# Side-chain replacements in a nanobody against methylglyoxal synthase

The site on methylglyoxal synthase posed a problem of mixed chemistry. Hydrophobic side chains lay among acids, bases and exposed backbone, so a binder had to cover greasy surface while compensating the polar groups that it took away from water.

Target sequence: MVAFAREHVAFLKTCHIVATGTTGQMILDACPELSIRRLKSGPLGGDQQIGALISEGAIDALIFFVDPLSALPHDVDVKALTRLAIVYDIPMALNRATAKAVLRSQTT

Starting nanobody (VHH): QVQLVESGGGLVQPGRSLRLSCAASGYTISKAYMAWYRQAPGKQRELVASIAYYFGDIYADSVKGRFTISRDNGKNTVYLQMNSLKPEDTAVYYCNVRFRGYWGQGTQVTVSS

Co-folded model of the target and the binder:
Amino acid sequence: MVAFAREHVAFLKTCHIVATGTTGQMILDACPELSIRRLKSGPLGGDQQIGALISEGAIDALIFFVDPLSALPHDVDVKALTRLAIVYDIPMALNRATAKAVLRSQTT
Amino acid sequence: QVQLVESGGGLVQPGRSLRLSCAASGYTISKAYMAWYRQAPGKQRELVASIAYYFGDIYADSVKGRFTISRDNGKNTVYLQMNSLKPEDTAVYYCNVRFRGYWGQGTQVTVSS
Repeated sequence: MVAFAREHVAFLKTCHIVATGTTGQMILDACPELSIRRLKSGPLGGDQQIGALISEGAIDALIFFVDPLSALPHDVDVKALTRLAIVYDIPMALNRATAKAVLRSQTT
Repeated sequence: QVQLVESGGGLVQPGRSLRLSCAASGYTISKAYMAWYRQAPGKQRELVASIAYYFGDIYADSVKGRFTISRDNGKNTVYLQMNSLKPEDTAVYYCNVRFRGYWGQGTQVTVSS
């Protein structure tokens, strides 16, 4: 995620970014010019806070990198966010290649 | 069928003001992530301002303090108030729904003595 944010900082500066607490801090440390609202960490309900924002219509794109090679203690939360993004027809990227495509569609 | 129609562009002297309008049809803008972009001759299209539903506005550094983005949900319209215009603001201005791929046709703004 941090490497992706550094690569796309020029575009991301034009966005409001919402992130879980740890991820948001890591991105801010690497890219201090970004506008990031940090939510709770994933284990403390950050993913549920993102889900609430999706249901309120506040999220316009979801980028959530999934590592299928690691056991994730919150893979139920990943499935819940994925379902909400589908229900509300929000552009969603679960890997870097798709995330690049989502961002590229917003440039000329 | 979504349409975004920009209006309010024109030729003005430096230091003057213009207000651009983007009227949307077929799409409700009240919770949308709306933006104004501009493209000057020989330059790449750049973000000028954006307005999000739950978050504050974002402005390009070159227009901060001079331009204001706003929306009127009753008219389903987004505005760009452009004050203290400079020759460097000369461009075609485009309205956009971010992450949905909808663009207007553009309106020309020319700032010249």

All structures and effects on binding described here were computed, and none was measured. Residues were numbered sequentially along each chain, not by an antibody scheme. Each mutant was made from, and compared with, the best design so far, called the parent.

## 1. Y53R

After Y53R in CDR2, the binder was predicted to bind about as before. Tyr53 had only grazed target Glu56 and Gly57, and arginine found no lasting contact, so placing a positive charge near an acid was not enough to form a salt bridge. The starting design remained the parent.

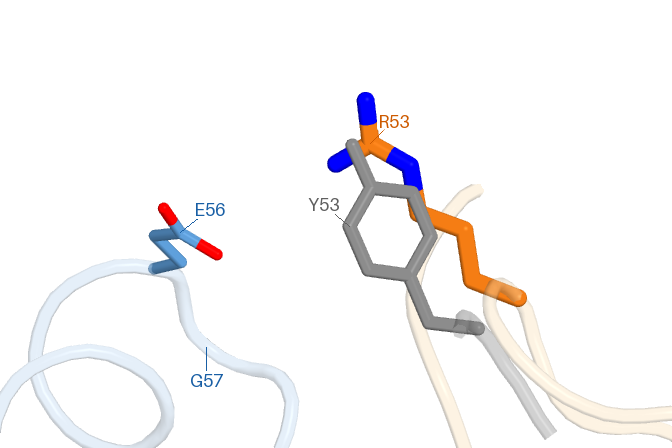
Y53R, with the old side chain in gray, the new one in orange, and target Glu56 and Gly57 in blue. Here and below, any dashes link polar atoms that lie close in one sampled model; the text counts only contacts that most of the models share.

## 2. F99S

With F99S in CDR3, the binder was expected to bind far less avidly. Phe99 had rested against target Phe11, Asp60, Ala61, Val102 and Gln106, with its backbone hydrogen-bonded to Gln106. The serine mutant could not be placed reliably on the target, probably because a small polar group could not fill this largely hydrophobic patch. Phe99 was kept.

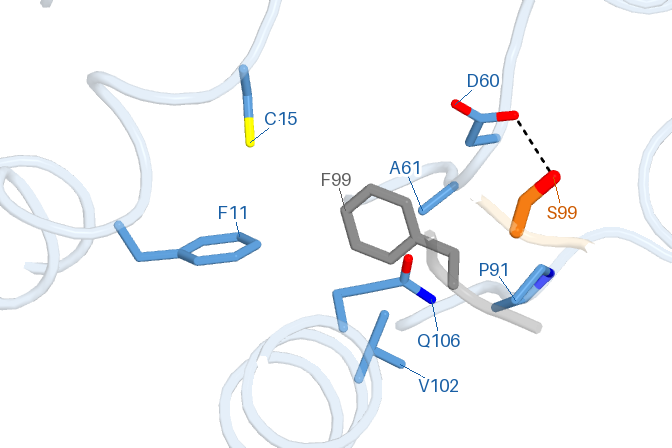
F99S among target Phe11, Cys15, Asp60, Ala61, Pro91, Val102 and Gln106.

## 3. F55W

With F55W in CDR2, the modelled binder appeared to outbind the parent. Phe55 had lain against target His16 and Val18. Tryptophan kept both, reached target Arg37, Leu53 and Ala58, and hydrogen-bonded to the Ala58 backbone. Binder Tyr54 also gained contact with target Gly57 and a hydrogen bond to the Glu56 backbone. The indole's larger face and NH donor plausibly explained the gain, and this mutant became the parent.

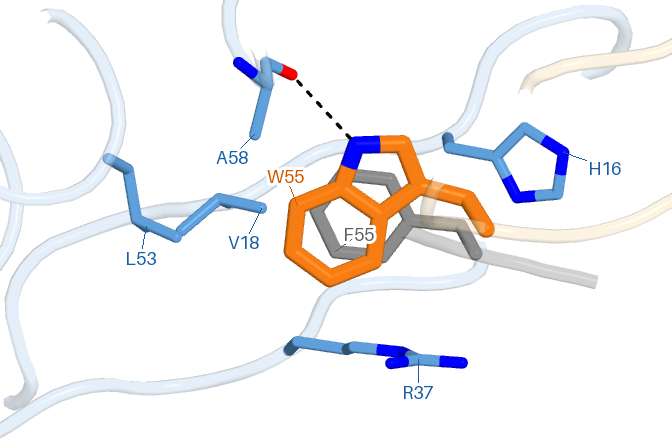
F55W beside target His16, Val18, Arg37, Leu53 and Ala58.

## 4. F99E

After F99E, predicted binding was far looser. No dependable bound arrangement emerged once glutamate replaced the CDR3 ring. Burying a carboxylate beside target Phe11 and Val102 would be costly, and target Asp60 could have repelled it. The mutant was dropped.

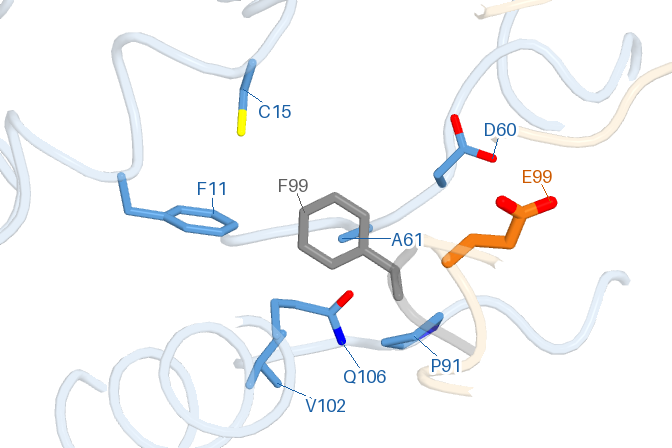
F99E laid onto the parent's pose, with target Phe11, Cys15, Asp60, Ala61, Pro91, Val102 and Gln106.

## 5. F99W

With F99W, the binder was expected to hold the target much as before. Tryptophan preserved the contacts of Phe99, including the backbone hydrogen bond to target Gln106, and also reached target Leu103. The patch seemed to accept a larger aromatic ring without rewarding it, and Phe99 stayed.

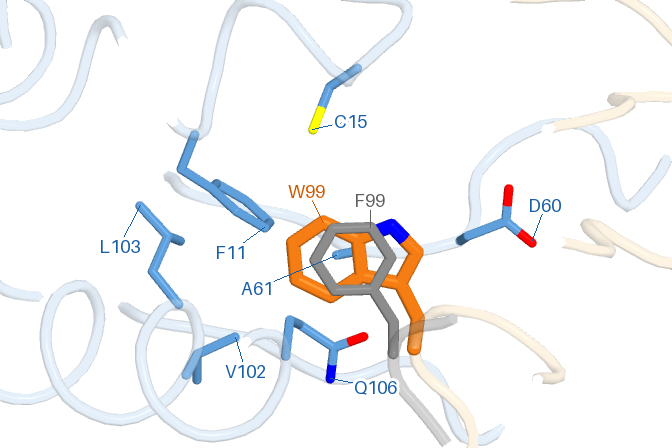
F99W among target Phe11, Cys15, Asp60, Ala61, Val102, Leu103 and Gln106.

## 6. N96A

With N96A in CDR3, the binder appeared to match the parent in computed binding. Asn96 had merely brushed target Gln106, and alanine made no persistent contact. The amide evidently contributed little here, and the parent was unchanged.

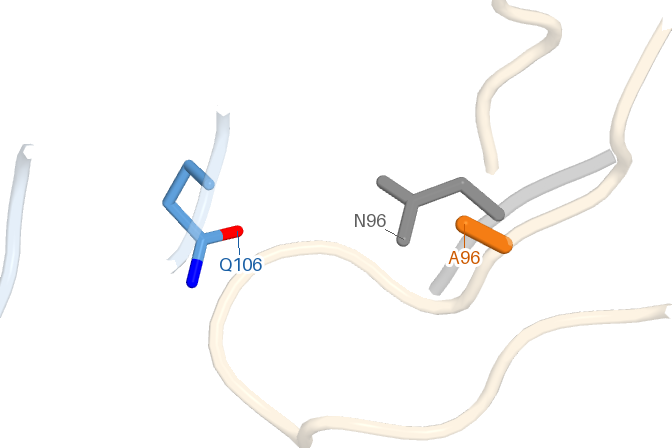
N96A near target Gln106.

## 7. Y33F/I58K

After Y33F in CDR1 and I58K in CDR2, the binder was predicted to bind more tightly. Phe33 touched target His16 and Asp60, as tyrosine had in the parent. Lys58 retained isoleucine's packing against target Thr14, Cys15 and His16, and added hydrogen bonds to Ser35 and the Lys13 backbone. Binder Phe99 also gained target Cys15.

Lysine can pack with its hydrocarbon stem while donating hydrogen bonds from its tip, but the gain could not be assigned to either replacement alone. Both were carried forward.

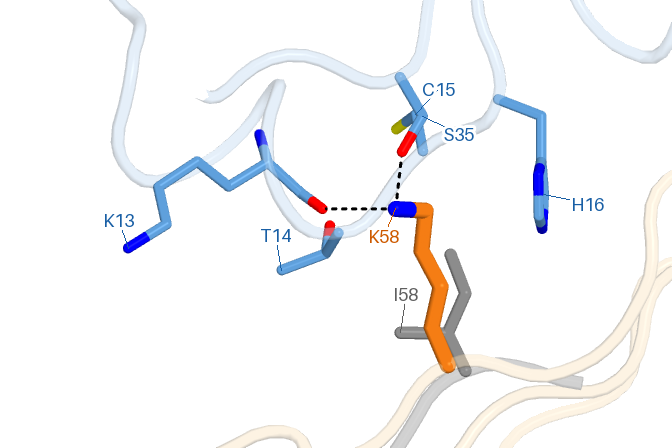
I58K beside target Lys13, Thr14, Cys15, His16 and Ser35.

## 8. Y54K

With Y54K in CDR2, the binder was expected to bind more avidly. Tyr54 had covered target Glu56, Gly57 and Ala58 and hydrogen-bonded to the Glu56 backbone. Lysine still touched Glu56 and Ala58 and formed a salt bridge with Glu56, a likely source of the gain.

Nearby, binder Lys31 picked up a hydrogen bond to the target Glu56 backbone, binder Tyr53 settled against target Gly57, and binder Phe33 traded target His16 for Cys15. This mutant became the parent.

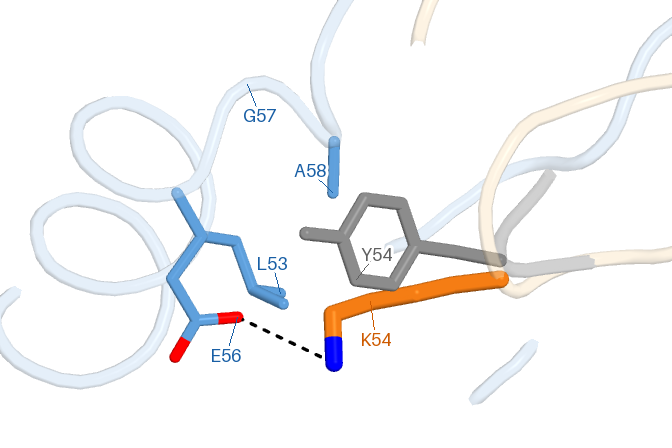
Y54K beside target Leu53, Glu56, Gly57 and Ala58.

## 9. G56N

With G56N in CDR2, the modelled binder appeared to underperform the parent. The backbone hydrogen bond from position 56 to target His16 survived. However, binder Lys54 lost target Ala58, and binder Trp55 lost target Leu53 and its own backbone hydrogen bond to His16. A side chain here may have distorted the loop, and Gly56 was retained.

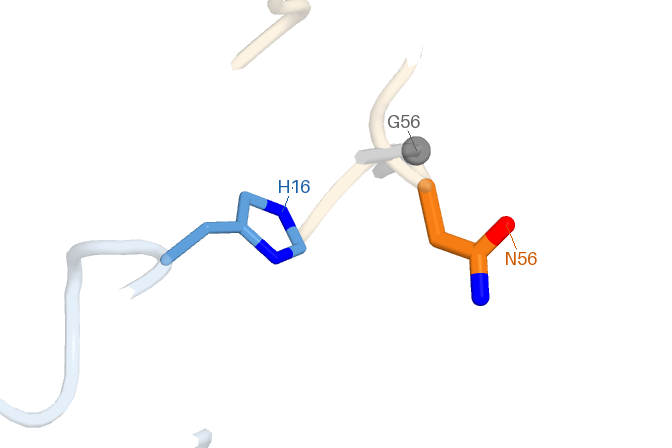
G56N next to target His16.

## 10. F33Y/A52V

After F33Y in CDR1 and A52V in CDR2, predicted binding was looser. Tyr33 kept target Asp60 and exchanged packing against Cys15 for a hydrogen bond to the Thr14 backbone. Position 52 stayed marginal, skimming target Asp60 instead of His16. Binder Lys54 gained target Leu53, but binder Trp55 lost its backbone bond to target His16, and binder Phe99 lost target Cys15. Either the hydroxyl or the branched valine could have unsettled these neighbours, and neither was kept.

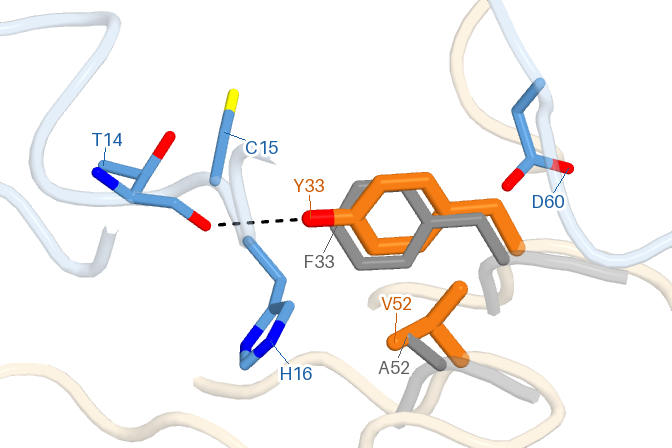
F33Y/A52V with target Thr14, Cys15, His16 and Asp60.

## 11. F99Y

With F99Y, the binder was expected to bind less avidly. Tyrosine kept most of the CDR3 ring's contacts but lost target Cys15. Binder Phe33, Tyr53 and Trp55 also lost packing against target Cys15, Gly57 and Ala58, respectively. The hydroxyl was perhaps hard to accommodate in the hydrophobic patch and shifted the binder. The parent stood.

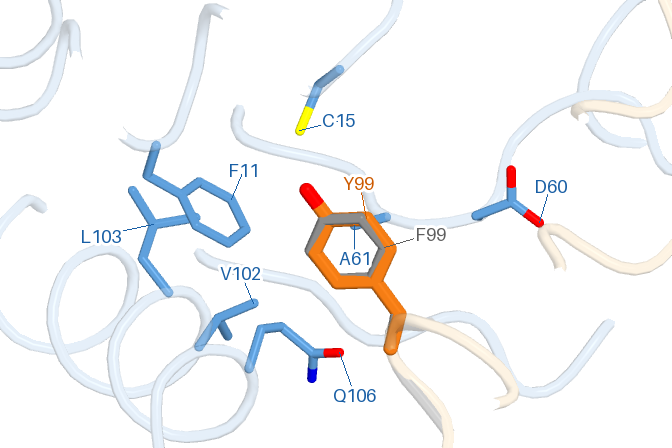
F99Y among target Phe11, Cys15, Asp60, Ala61, Val102, Leu103 and Gln106.

## 12. K31R

With K31R in CDR1, the binder appeared to equal the parent in predicted affinity. Arginine reproduced lysine's hydrogen bond to the backbone of target Glu56 and added packing against that residue. Either long, basic donor seemed adequate, and Lys31 stayed.

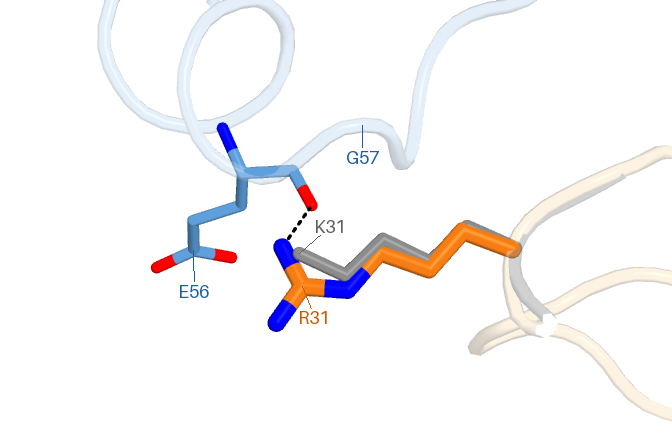
K31R near target Glu56 and Gly57.

## 13. K58E

After K58E in CDR2, the binder was predicted to bind more loosely. Glutamate kept only target His16, giving up the packing against Thr14 and Cys15 and the hydrogen bonds to Lys13 and Ser35. Binder Trp55 and Gly56 lost their backbone bonds to target His16, and binder Phe33 lost target Cys15. A carboxylate cannot stand in for lysine as a donor, which probably loosened the surrounding loop. Lys58 was retained.

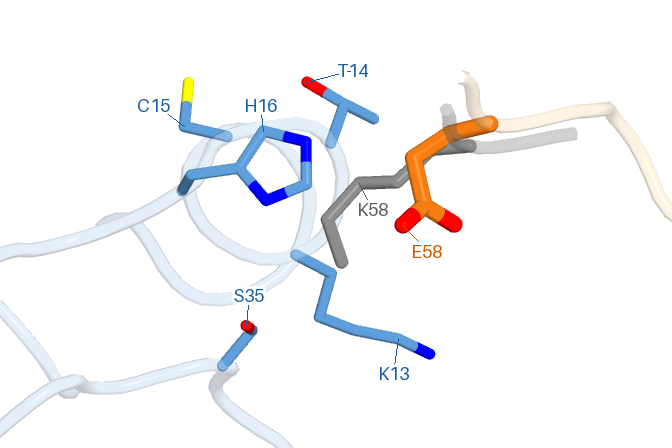
K58E beside target Lys13, Thr14, Cys15, His16 and Ser35.

## 14. F33W

With F33W in CDR1, the binder was expected to bind about as avidly as before. Tryptophan lay against target Cys15 and Asp60 just as phenylalanine had, while binder Phe99 lost Cys15. The larger ring found no new partner and was not adopted.

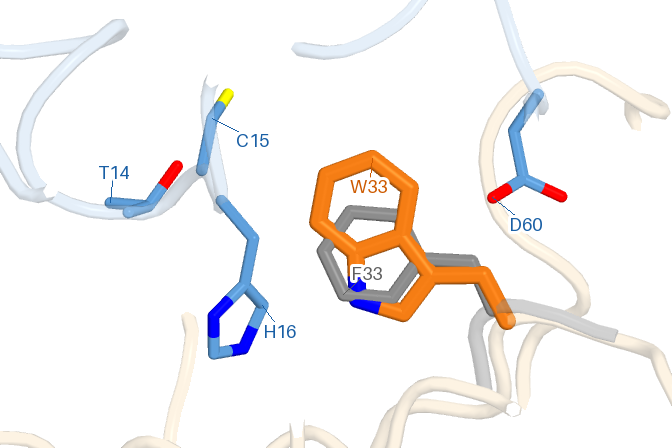
F33W with target Thr14, Cys15, His16 and Asp60.

## 15. F33T/R98V

With F33T in CDR1 and R98V in CDR3, the modelled binder appeared to fall far short of the parent. Thr33 replaced ring packing against target Cys15 and Asp60 with a hydrogen bond to Asp60. Val98 touched target Gln106 but lacked arginine's hydrogen bonds to the side chain and backbone of target Thr14.

Binder Lys31, Tyr53 and Lys58 lost their links to target Glu56, Gly57 and Ser35, respectively. New hydrogen bonds from binder Tyr37 and Asn96 to target Gln106 did not compensate, nor did contact between binder Lys54 and target Leu53. The effects of the replacements could not be separated, and both were discarded.

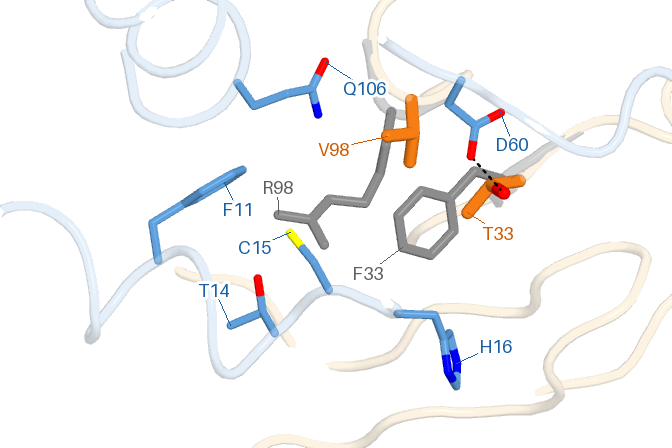
F33T/R98V with target Phe11, Thr14, Cys15, His16, Asp60 and Gln106.

## 16. G56L

After G56L, computed binding was weaker. Leucine kept the backbone bond to target His16 but brought the same losses as asparagine: binder Lys54 left target Ala58, and binder Trp55 lost target Leu53 and its backbone bond to His16. Matching effects from polar and nonpolar side chains suggested that CDR2 needed glycine's small size or backbone freedom. Gly56 stayed.

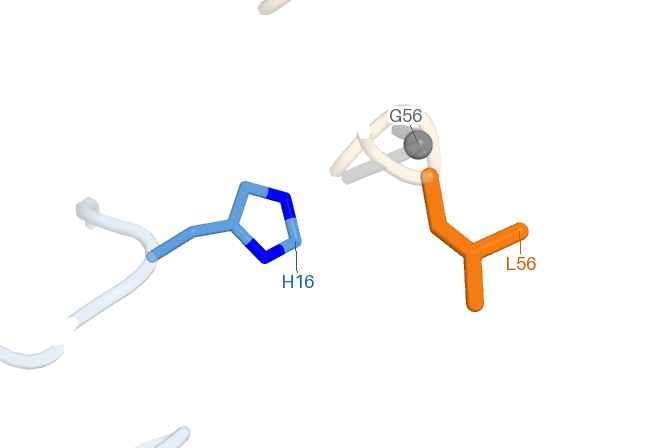
G56L next to target His16.

## 17. R98G

With R98G in CDR3, the binder was expected to bind far less avidly. The hydrogen bonds to target Thr14 vanished, leaving only a glancing contact with target Gln106. Binder Phe33 and Phe99 both lost target Cys15, although binder Asn96 gained a hydrogen bond to Gln106. This single replacement pointed to Arg98 as an anchor, though glycine's flexibility may have added to the loss. The parent was kept.

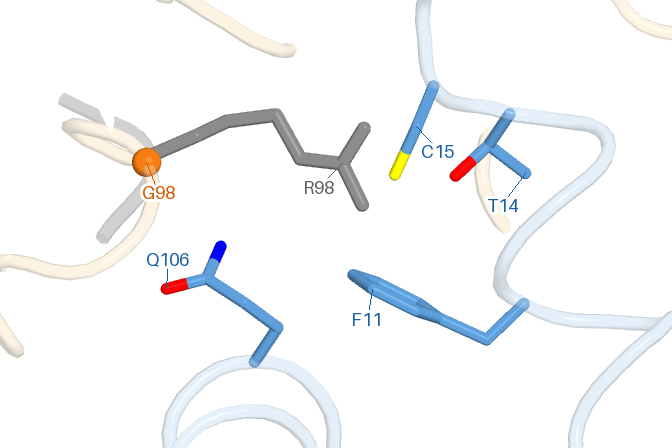
R98G with target Phe11, Thr14, Cys15 and Gln106.

## 18. K58R/R98N

With K58R in CDR2 and R98N in CDR3, the binder was predicted to underperform the parent by a wide margin. Arg58 kept the bond to the target Lys13 backbone and the packing against Thr14 and His16, but lost Cys15 and Ser35. Asn98 scarcely reached target Gln106 and no longer bonded to Thr14. Binder Gly56 lost its bond to target His16, and binder Phe99 lost target Cys15.

Given the R98G result, removing Arg98 could have accounted for the drop, leaving the effect of K58R unresolved. Neither replacement was kept.

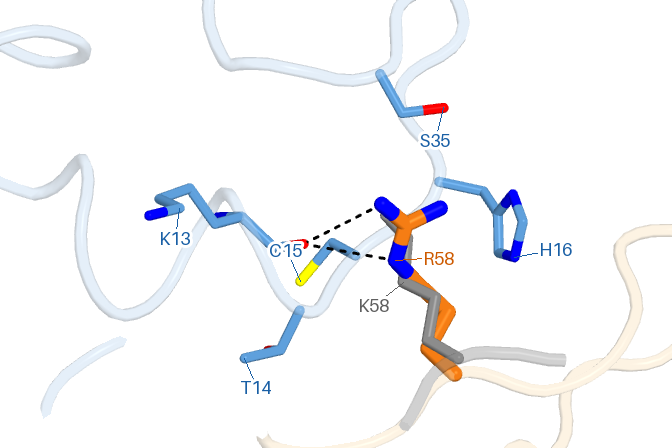
K58R beside target Lys13, Thr14, Cys15, His16 and Ser35.

## 19. F99W

After F99W, this time in the parent carrying Phe33, Lys54 and Lys58, predicted binding was about the same. Tryptophan again reached target Leu103, but gave up Cys15. Binder Phe33 moved from target Cys15 to His16, while binder Tyr53 and Trp55 lost packing against target Gly57 and Ala58, respectively. Gains and losses seemed to cancel, and Phe99 remained.

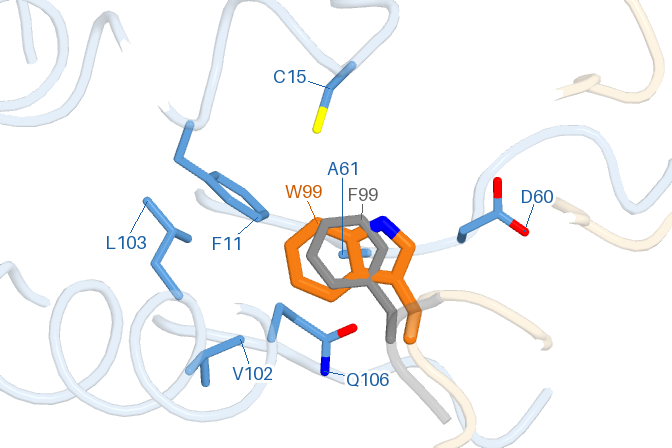
F99W among target Phe11, Cys15, Asp60, Ala61, Val102, Leu103 and Gln106.

## The final design

The best design carried Y33F/Y54K/F55W/I58K. It was predicted to bind far better than the starting nanobody, and its interface was modelled with confidence.

Final sequence: QVQLVESGGGLVQPGRSLRLSCAASGYTISKAFMAWYRQAPGKQRELVASIAYKWGDKYADSVKGRFTISRDNGKNTVYLQMNSLKPEDTAVYYCNVRFRGYWGQGTQVTVSS

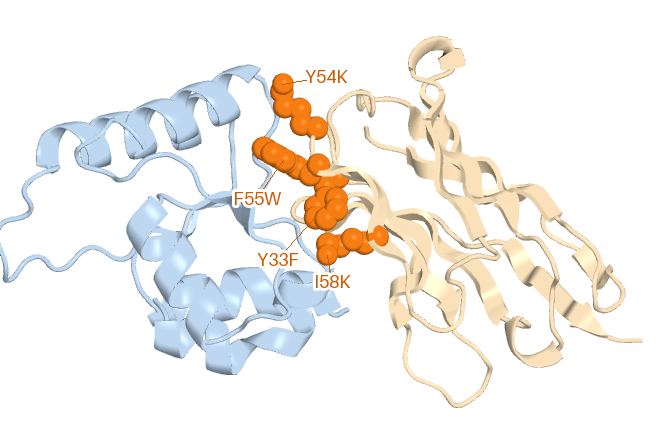
The whole final complex, with the target in pale blue, the binder in pale orange, and side chains that differ from the start as orange spheres.

## What the target wanted from a binder

In CDR3, the predictions favored Arg98, hydrogen-bonded to target Thr14, beside phenylalanine or tryptophan at position 99 to cover target Phe11, Ala61 and Val102. Binder Arg100 formed a salt bridge with target Asp89, but was never varied.

In CDR2, they favored Lys54 opposite target Glu56, a broad Trp55 spanning the surface around target Val18 and Leu53, and glycine at position 56. Lysine suited binder position 58, where it could both pack and donate hydrogen bonds to target Ser35 and the Lys13 backbone. In CDR1, phenylalanine and tryptophan served about equally at position 33. The replacements tried at binder positions 31, 53 and 96 made little difference.

The predictions most strongly disfavored removing Arg98 or putting a small polar or acidic residue at binder position 99. They also disfavored tyrosine at 99, an acid at 58, and either side chain tried at 56. Added bulk or an isolated new hydrogen bond did not ensure a predicted gain, and the improved mutants added complementary contacts while keeping the CDR3 anchors in place.